# Mutating a nanobody against an anti-sigma factor antagonist

The target was the anti-sigma factor antagonist from Virgisporangium: MEFSITTRRLSGGVVEIVPHGEIDLETAPELRGAVDAAFAADEPALIRVDLSDVVFVDSVGISALVGGYHTAAIRGTRLVVTDPSEFVYKQLFISGVVGLFGSPRPRTPADGDTESPEPVG

The starting nanobody, numbered sequentially along its chain, was: QVQLVESGGGLVQPGGSLRLSCAASGFTLSGYIASWVRQAPGEGFEWVSSILPSGIAFDGDSAKGRFTTSRDDAKNTLYLQMSNLQPEDTGVYYCATLGYSSRRRPEFSWGQGTQVTVSS

This is the structural model for those sequences.
């Protein structure tokens, strides 16, 4: 799957960053660059990283999100993530970053019919 | 082969301390997110703490102020220093790791757990 990022500037000072594909060693620098670029014009009120089209994230990808969070926090801007799959949510949970990123809820294909592969959180 | 082995659990009185260890083999821990997760009898899993490859650590509400997570990369070992233990801290403590994507490497590992019992 080819990686890409769509960035949208919404009303209320929201910058929405939408990665597509996998966030890993090869792609994490592009995601981090998109976060940094959110500050190129005006300080955003909020950066929202929409994970709805992200199929995989690893430790490097999570580290890039944490780095982006810290960069934003230094400038007084909150960074949150939204709409992770159940699989991606598990990676966020085990990494301890769910609360950091605004406590996103995992999305489900049909609003609640998909179970986690295991009950271990 | 990849393996995580927790140790250091045991029986301790309320207010006591324990140091848990998680020895990693078959991979180098420093490139991984490393976490402590616990499970009380009959309960779901509760995230306790994590440490990122950068060294940044995050603690859960139950661990705040009482537990310290650290990593010794030379020994390939994750630690959890627990103090002021209370009965609600009783459970099995697991370490878990999340690595980076590779077509030749597993990216997620967990251990067998070590029992911590806090009782008078």
């Amino acid at each position: 799957m080819e990686f890409s990022i769509t960035t949208r500037r919404l009303s209320g000072g929201v910058v929405e960053i939408v990665p597509h594909g996998e966030i890993d060693l090869e792609t994490a620098p592009e995601l981090r660059g998109a976060v940094d670029a959110a500050f190129a014009a005006d300080e955003p009120a909020l950066i929202r990283v929409d994970l709805s089209d992200v199929v995989f994230v690893d430790s490097v990808g999570i580290s890039a999100l944490v780095g982006g969070y810290h960069t934003a926090a230094i400038r007084g801007t909150r960074l949150v993530v939204t709409d992770p799959s159940e699989f991606v949510y598990k990676q966020l949970f085990i990494s301890g970053v769910v609360g950091l990123f605004g406590s996103p809820r995992p999305r489900t294909p049909a609003d609640g019919d998909t179970e986690s592969p295991e009950p271990v959180g | 082969q990849v393996q995580l082995v927790e140790s250091g659990g045991g029986l301790v009185q309320p207010g006591g301390s324990l140091r848990l260890s998680c020895a990693a083999s078959g991979f180098t821990l420093s490139g991984y997110i490393a976490s402590w997760v616990r499970q009380a009898p009959g309960e779901g899993f509760e995230w306790v703490s994590s440490i990122l490859p950068s060294g940044i650590a995050f603690d859960g509400d139950s661990a705040k102020g009482r537990f310290t997570t650290s990593r010794d990369d030379a020994k390939n070992t994750l630690y959890l220093q627990m103090s002021n233990l209370q009965p609600e801290d009783t459970g099995v403590y697991y370490c878990a790791t999340l690595g980076y994507s590779s077509r030749r490497r597993p990216e997620f590992s967990w251990g067998q757990g070590t029992q911590v019992t806090v009782s008078s």

Every structure and effect below was computed, and none was confirmed by experiment.

1. For Phe58 to Asn in CDR2 with Leu98 to Asp in CDR3, the predicted binding verdict was unfavorable. In the parent, Phe58 packed against target Val66 and Leu100, and Leu98 against target Gln91. The candidate could not be placed reliably on the target. Polar replacements probably sacrificed this packing, although neither mutation could be blamed separately.

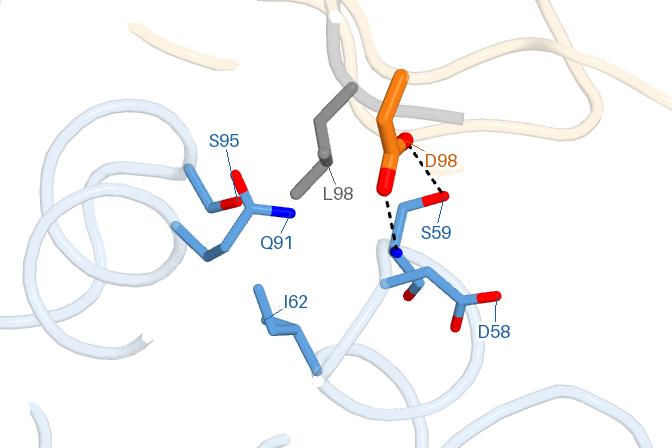
Leu98 to Asp near target Asp58, Ser59 and Gln91, with the old side chain gray, the new one orange and target residues blue, as in the other close-ups. These views use one predicted model apiece and draw its polar contacts as dashes; the text follows the consensus of the predictions, so the two can differ.

2. Ser50 to Asn in CDR2 was computed to be strongly negative for binding. The serine had hydrogen-bonded to the backbone of target Ile94 and Ser95, whereas the candidate found no convincing binding mode. Asparagine can also form hydrogen bonds, but its longer side chain probably did not fit so close to the target backbone.

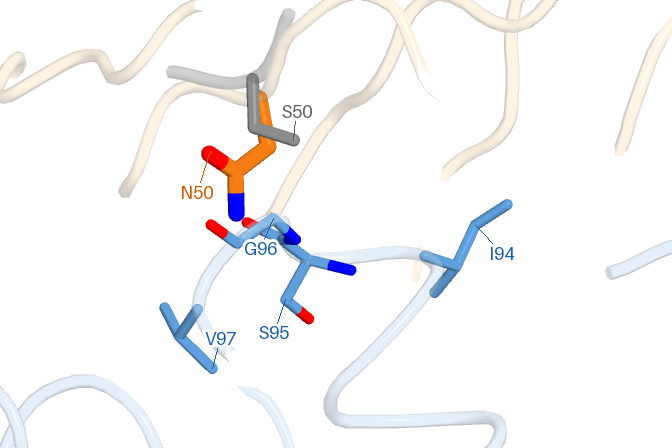
Ser50 to Asn, overlaid on the parent's pose, beside target Ile94, Ser95 and Gly96.

3. Ser35 to Trp in CDR1 shifted predicted binding sharply for the worse. The small hydroxyl had bonded to the backbone of target Ile94. With tryptophan the arrangement of the complex became uncertain, presumably because the bulky ring both removed that bond and crowded the site.

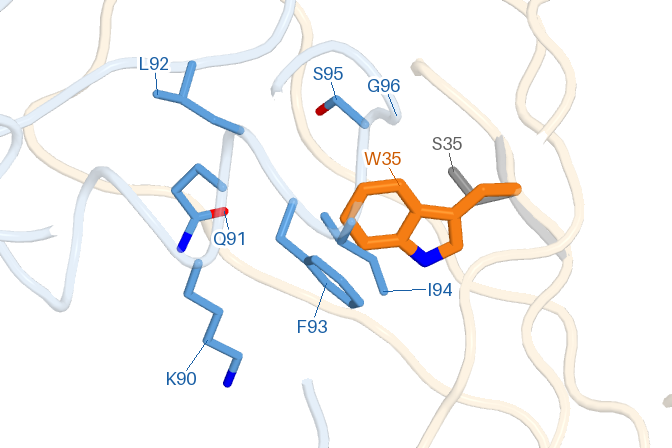
Ser35 to Trp, overlaid on the parent's pose, near target Phe93, Ile94 and Ser95.

4. The candidate with Tyr100 to Ser in CDR3 was predicted to bind better. Tyrosine had lain against target Asp58, while serine only brushed Asp58, Ser59 and Val60. Binder Leu98, however, gained packing against target Ser59, suggesting that removing the ring let the loop settle more closely. This candidate became the parent.

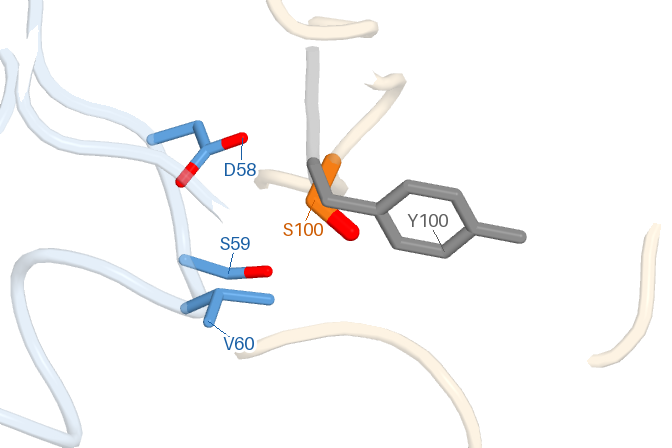
Tyr100 to Ser beside target Asp58, Ser59 and Val60.

5. After Phe58 to Ser and Ser100 to Asp, predicted affinity was lower. The parent's contacts, from Phe58 to target Val66 and Leu100 and lightly from Ser100 to target Asp58 through Val60, gave way to an ill-defined complex. Lost hydrophobic packing or repulsion between the new aspartate and target Asp58 could each have been responsible.

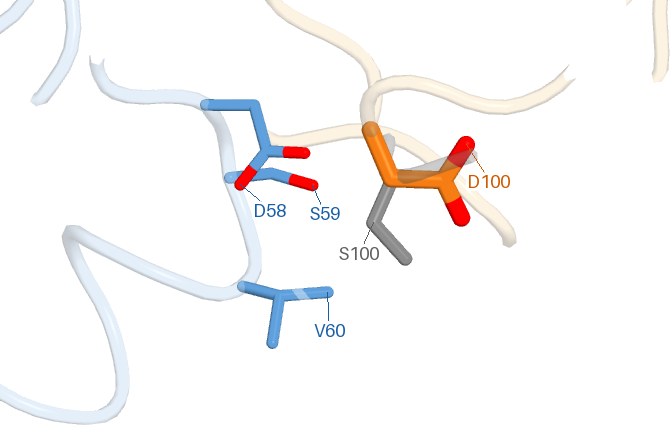
Ser100 to Asp beside target Asp58, Ser59 and Val60.

6. The Gly99 to Arg candidate, mutated in CDR3, was expected to lose much of its affinity. The glycine backbone had hydrogen-bonded to target Ser59, including to its main chain, and no dependable pose remained with arginine. Glycine lacks a side chain and tolerates unusual backbone angles, either of which may have permitted that close approach.

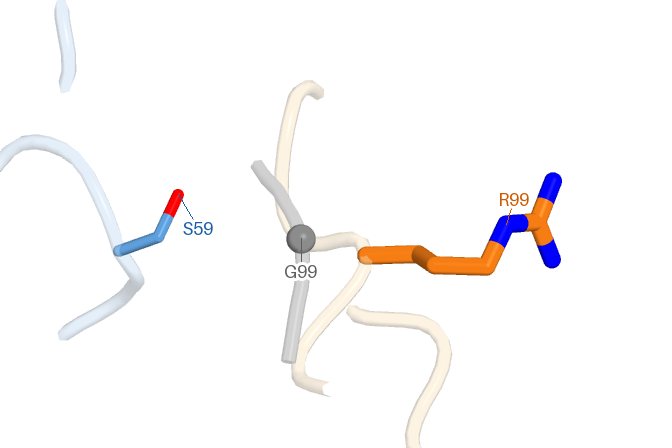
Gly99 to Arg, overlaid on the parent's pose, at target Ser59.

7. For Ser35 to Gly with Gly99 to Asn, the computed verdict was strongly unfavorable, and the candidate's placement was unresolved. The first mutation removed the hydroxyl that had bonded to target Ile94, and the second added a side chain where the loop met target Ser59. Either could have disturbed the hydrogen bonding.

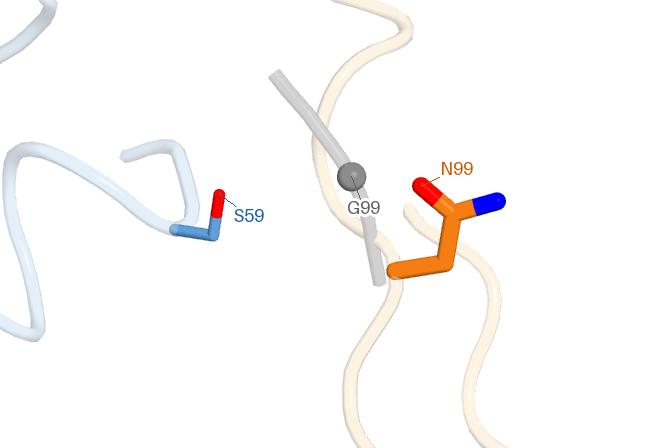
Gly99 to Asn at target Ser59.

8. Phe108 to Thr in CDR3 came out positive for predicted binding. Phenylalanine had packed against target Ile94, whereas threonine merely grazed target Gln91. The contacts alone did not explain the gain, though a smaller side chain may have eased crowding. Thr108 was carried forward.

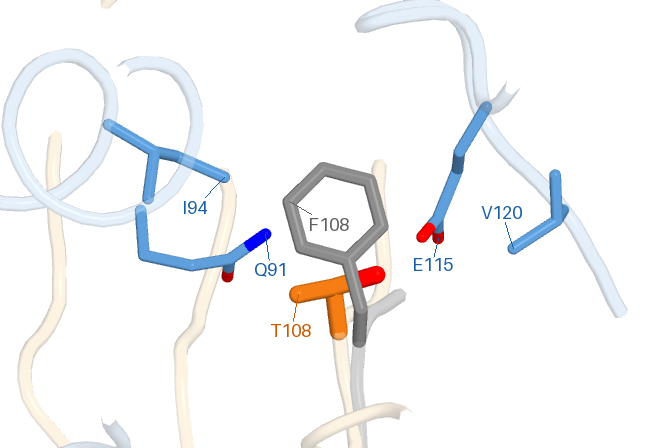
Phe108 to Thr near target Gln91 and Ile94.

9. Gly31 to Asp in CDR1 left modelled binding about where it was. Glycine had made only glancing contact with target Ser59, and aspartate made no lasting contact. This peripheral position apparently had room for a charge, but the parent was retained.

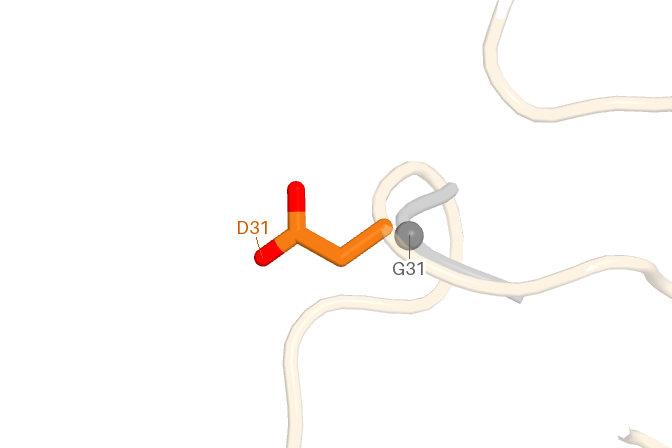
Gly31 to Asp, with no target residue near enough to be shown.

10. The candidate with Pro53 to Leu in CDR2 and Glu107 to Val in CDR3 was predicted to bind better. Neither original residue had consistently touched the target. Leu53 now packed against target Ser59, and Val107 against target Phe56, a natural partner for a nonpolar side chain. Meanwhile, binder Phe58 exchanged target Val66 for Gly96, and binder Ala96 lost its packing on target Ile94. The gain could not be assigned to either mutation, and both entered the new parent.

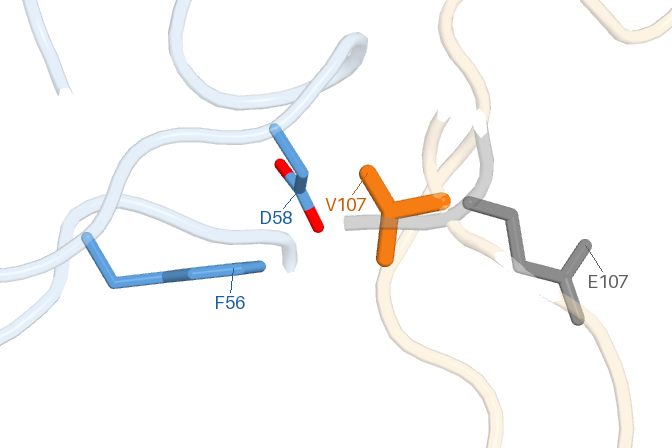
Glu107 to Val near target Phe56 and Asp58.

11. After Leu53 to Lys, computed affinity was far lower. Leucine had rested against target Ser59, but lysine scarcely reached Ser59 and Val60. A flexible, charged side chain probably covered this surface poorly and was costly to draw out of water.

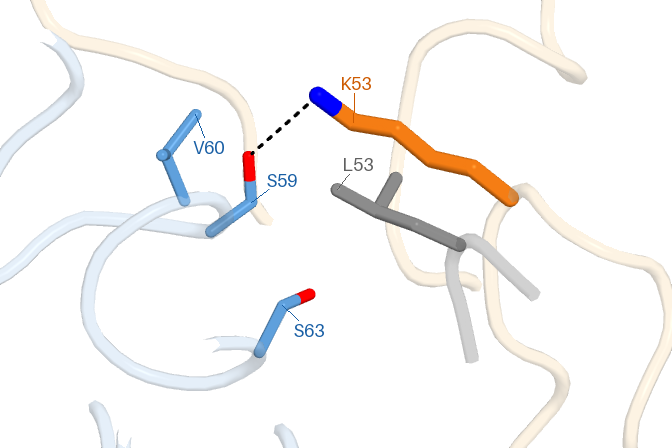
Leu53 to Lys near target Ser59, Val60 and Ser63.

12. The candidate combining Leu53 to Phe with Gly99 to Asp was expected to suffer a large loss of affinity. Both parent residues had engaged target Ser59, by packing and hydrogen bonding respectively, and the candidate had no trustworthy pose. Given the result with Arg99, replacing glycine may have been enough, so the merit of Phe53 remained unknown.

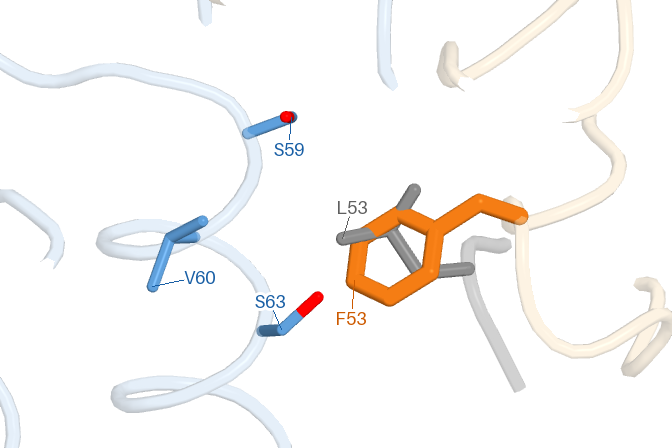
Leu53 to Phe near target Ser59, Val60 and Ser63.

13. For Phe58 to Leu, the predicted verdict was favorable. The ring had packed against target Gly96, while leucine lightly touched Ser95, Gly96 and Val97. These contacts offered no clear explanation. A smaller but still hydrophobic residue may have fitted best, consistent with the poorer candidates containing Asn58 or Ser58, although each of those carried another mutation. Leu58 was kept.

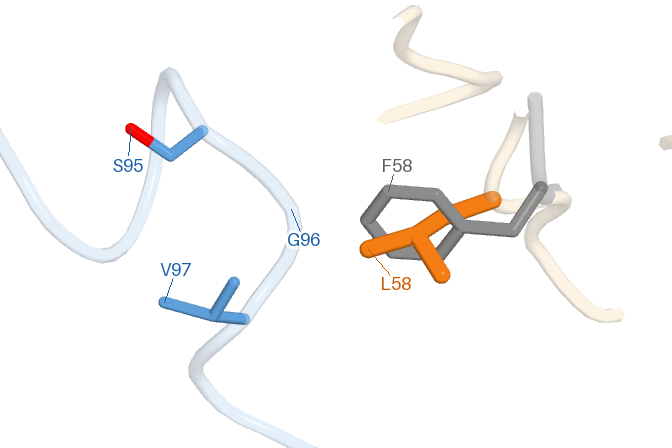
Phe58 to Leu beside target Ser95, Gly96 and Val97.

14. Ala57 to Thr in CDR2 with Arg103 to Ser in CDR3 was essentially flat for computed binding. Neither position held a steady contact with the target before or after, which probably explained the indifference. The parent stood.

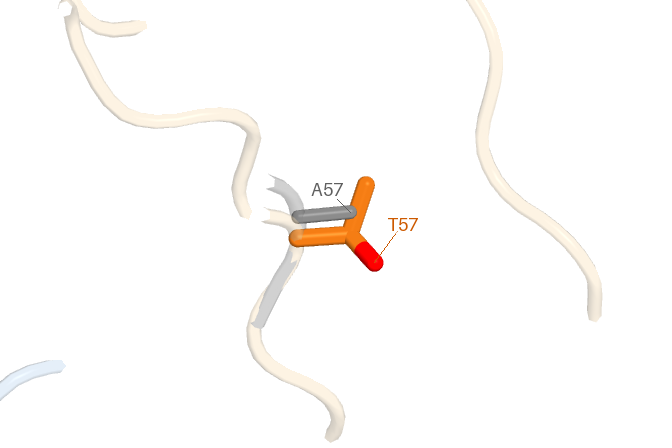
Ala57 to Thr, with no target residue within drawing range.

15. Ile56 to Leu in CDR2 left predicted binding roughly unchanged. Isoleucine had made no persistent contact, and leucine just reached target His70. Exchanging similar side chains at the rim evidently added little, and the mutation was not adopted.

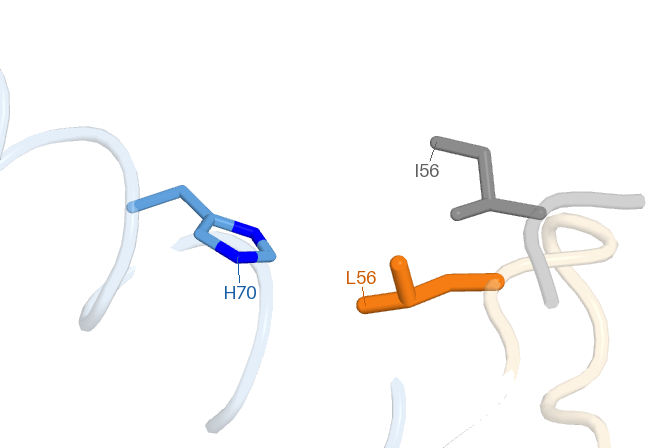
Ile56 to Leu near target His70.

16. The Thr108 to Phe candidate was predicted to bind worse. Threonine had skimmed target Gln91 and Ile94 in this parent, and phenylalanine restored packing against Ile94. The reversal agreed with candidate 8: in both backgrounds, the residue with more visible packing was the poorer choice. Thr108 stayed.

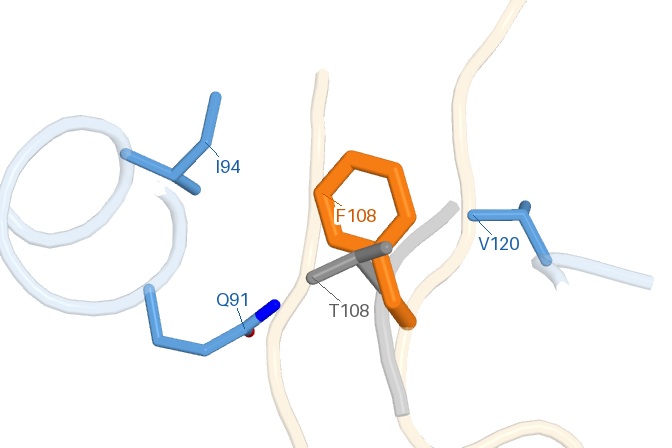
Thr108 to Phe near target Gln91 and Ile94.

The best design was candidate 13, which carried Pro53 to Leu, Phe58 to Leu, Tyr100 to Ser, Glu107 to Val and Phe108 to Thr. It had a confidently modelled interface and was predicted to bind far better than the starting nanobody.

Its sequence was: QVQLVESGGGLVQPGGSLRLSCAASGFTLSGYIASWVRQAPGEGFEWVSSILLSGIALDGDSAKGRFTTSRDDAKNTLYLQMSNLQPEDTGVYYCATLGSSSRRRPVTSWGQGTQVTVSS

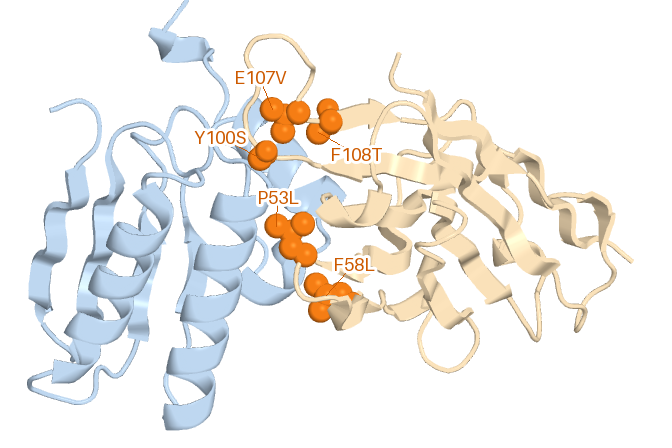
The final complex, with the target pale blue, the binder pale orange and side chains that differ from the start as orange spheres.

For this target, the predictions favored small residues at the close hydrogen-bonding sites. Binder Ser35 and Ser50 bonded to the target backbone at Ile94 and Ser95, and Gly99 bonded to target Ser59. In the final model, the backbones of binder Ser100 and Ser101 extended this network to target Ser59 and Asp58.

Around these bonds, the favored design placed nonpolar side chains: Ile33 against target Ser59, Ile62 and Ser95, Leu52 against Val66, Leu53 against Ser59, Leu98 against Asp58, Ser59 and Gln91, and Val107 against Phe56. The binder's framework contributed too, with Val37, Phe45 and Trp47 on target Phe93 and Trp110 on target Ile94, although these residues were never varied.

The predictions argued against enlarging binder residues 35, 50 or 99 and against lysine at 53, while the changes tried at 31, 56, 57 and 103 made little difference. At binder positions 58, 100 and 108 they preferred leucine, serine and threonine, respectively, to aromatic rings, even though the rings made more direct contact.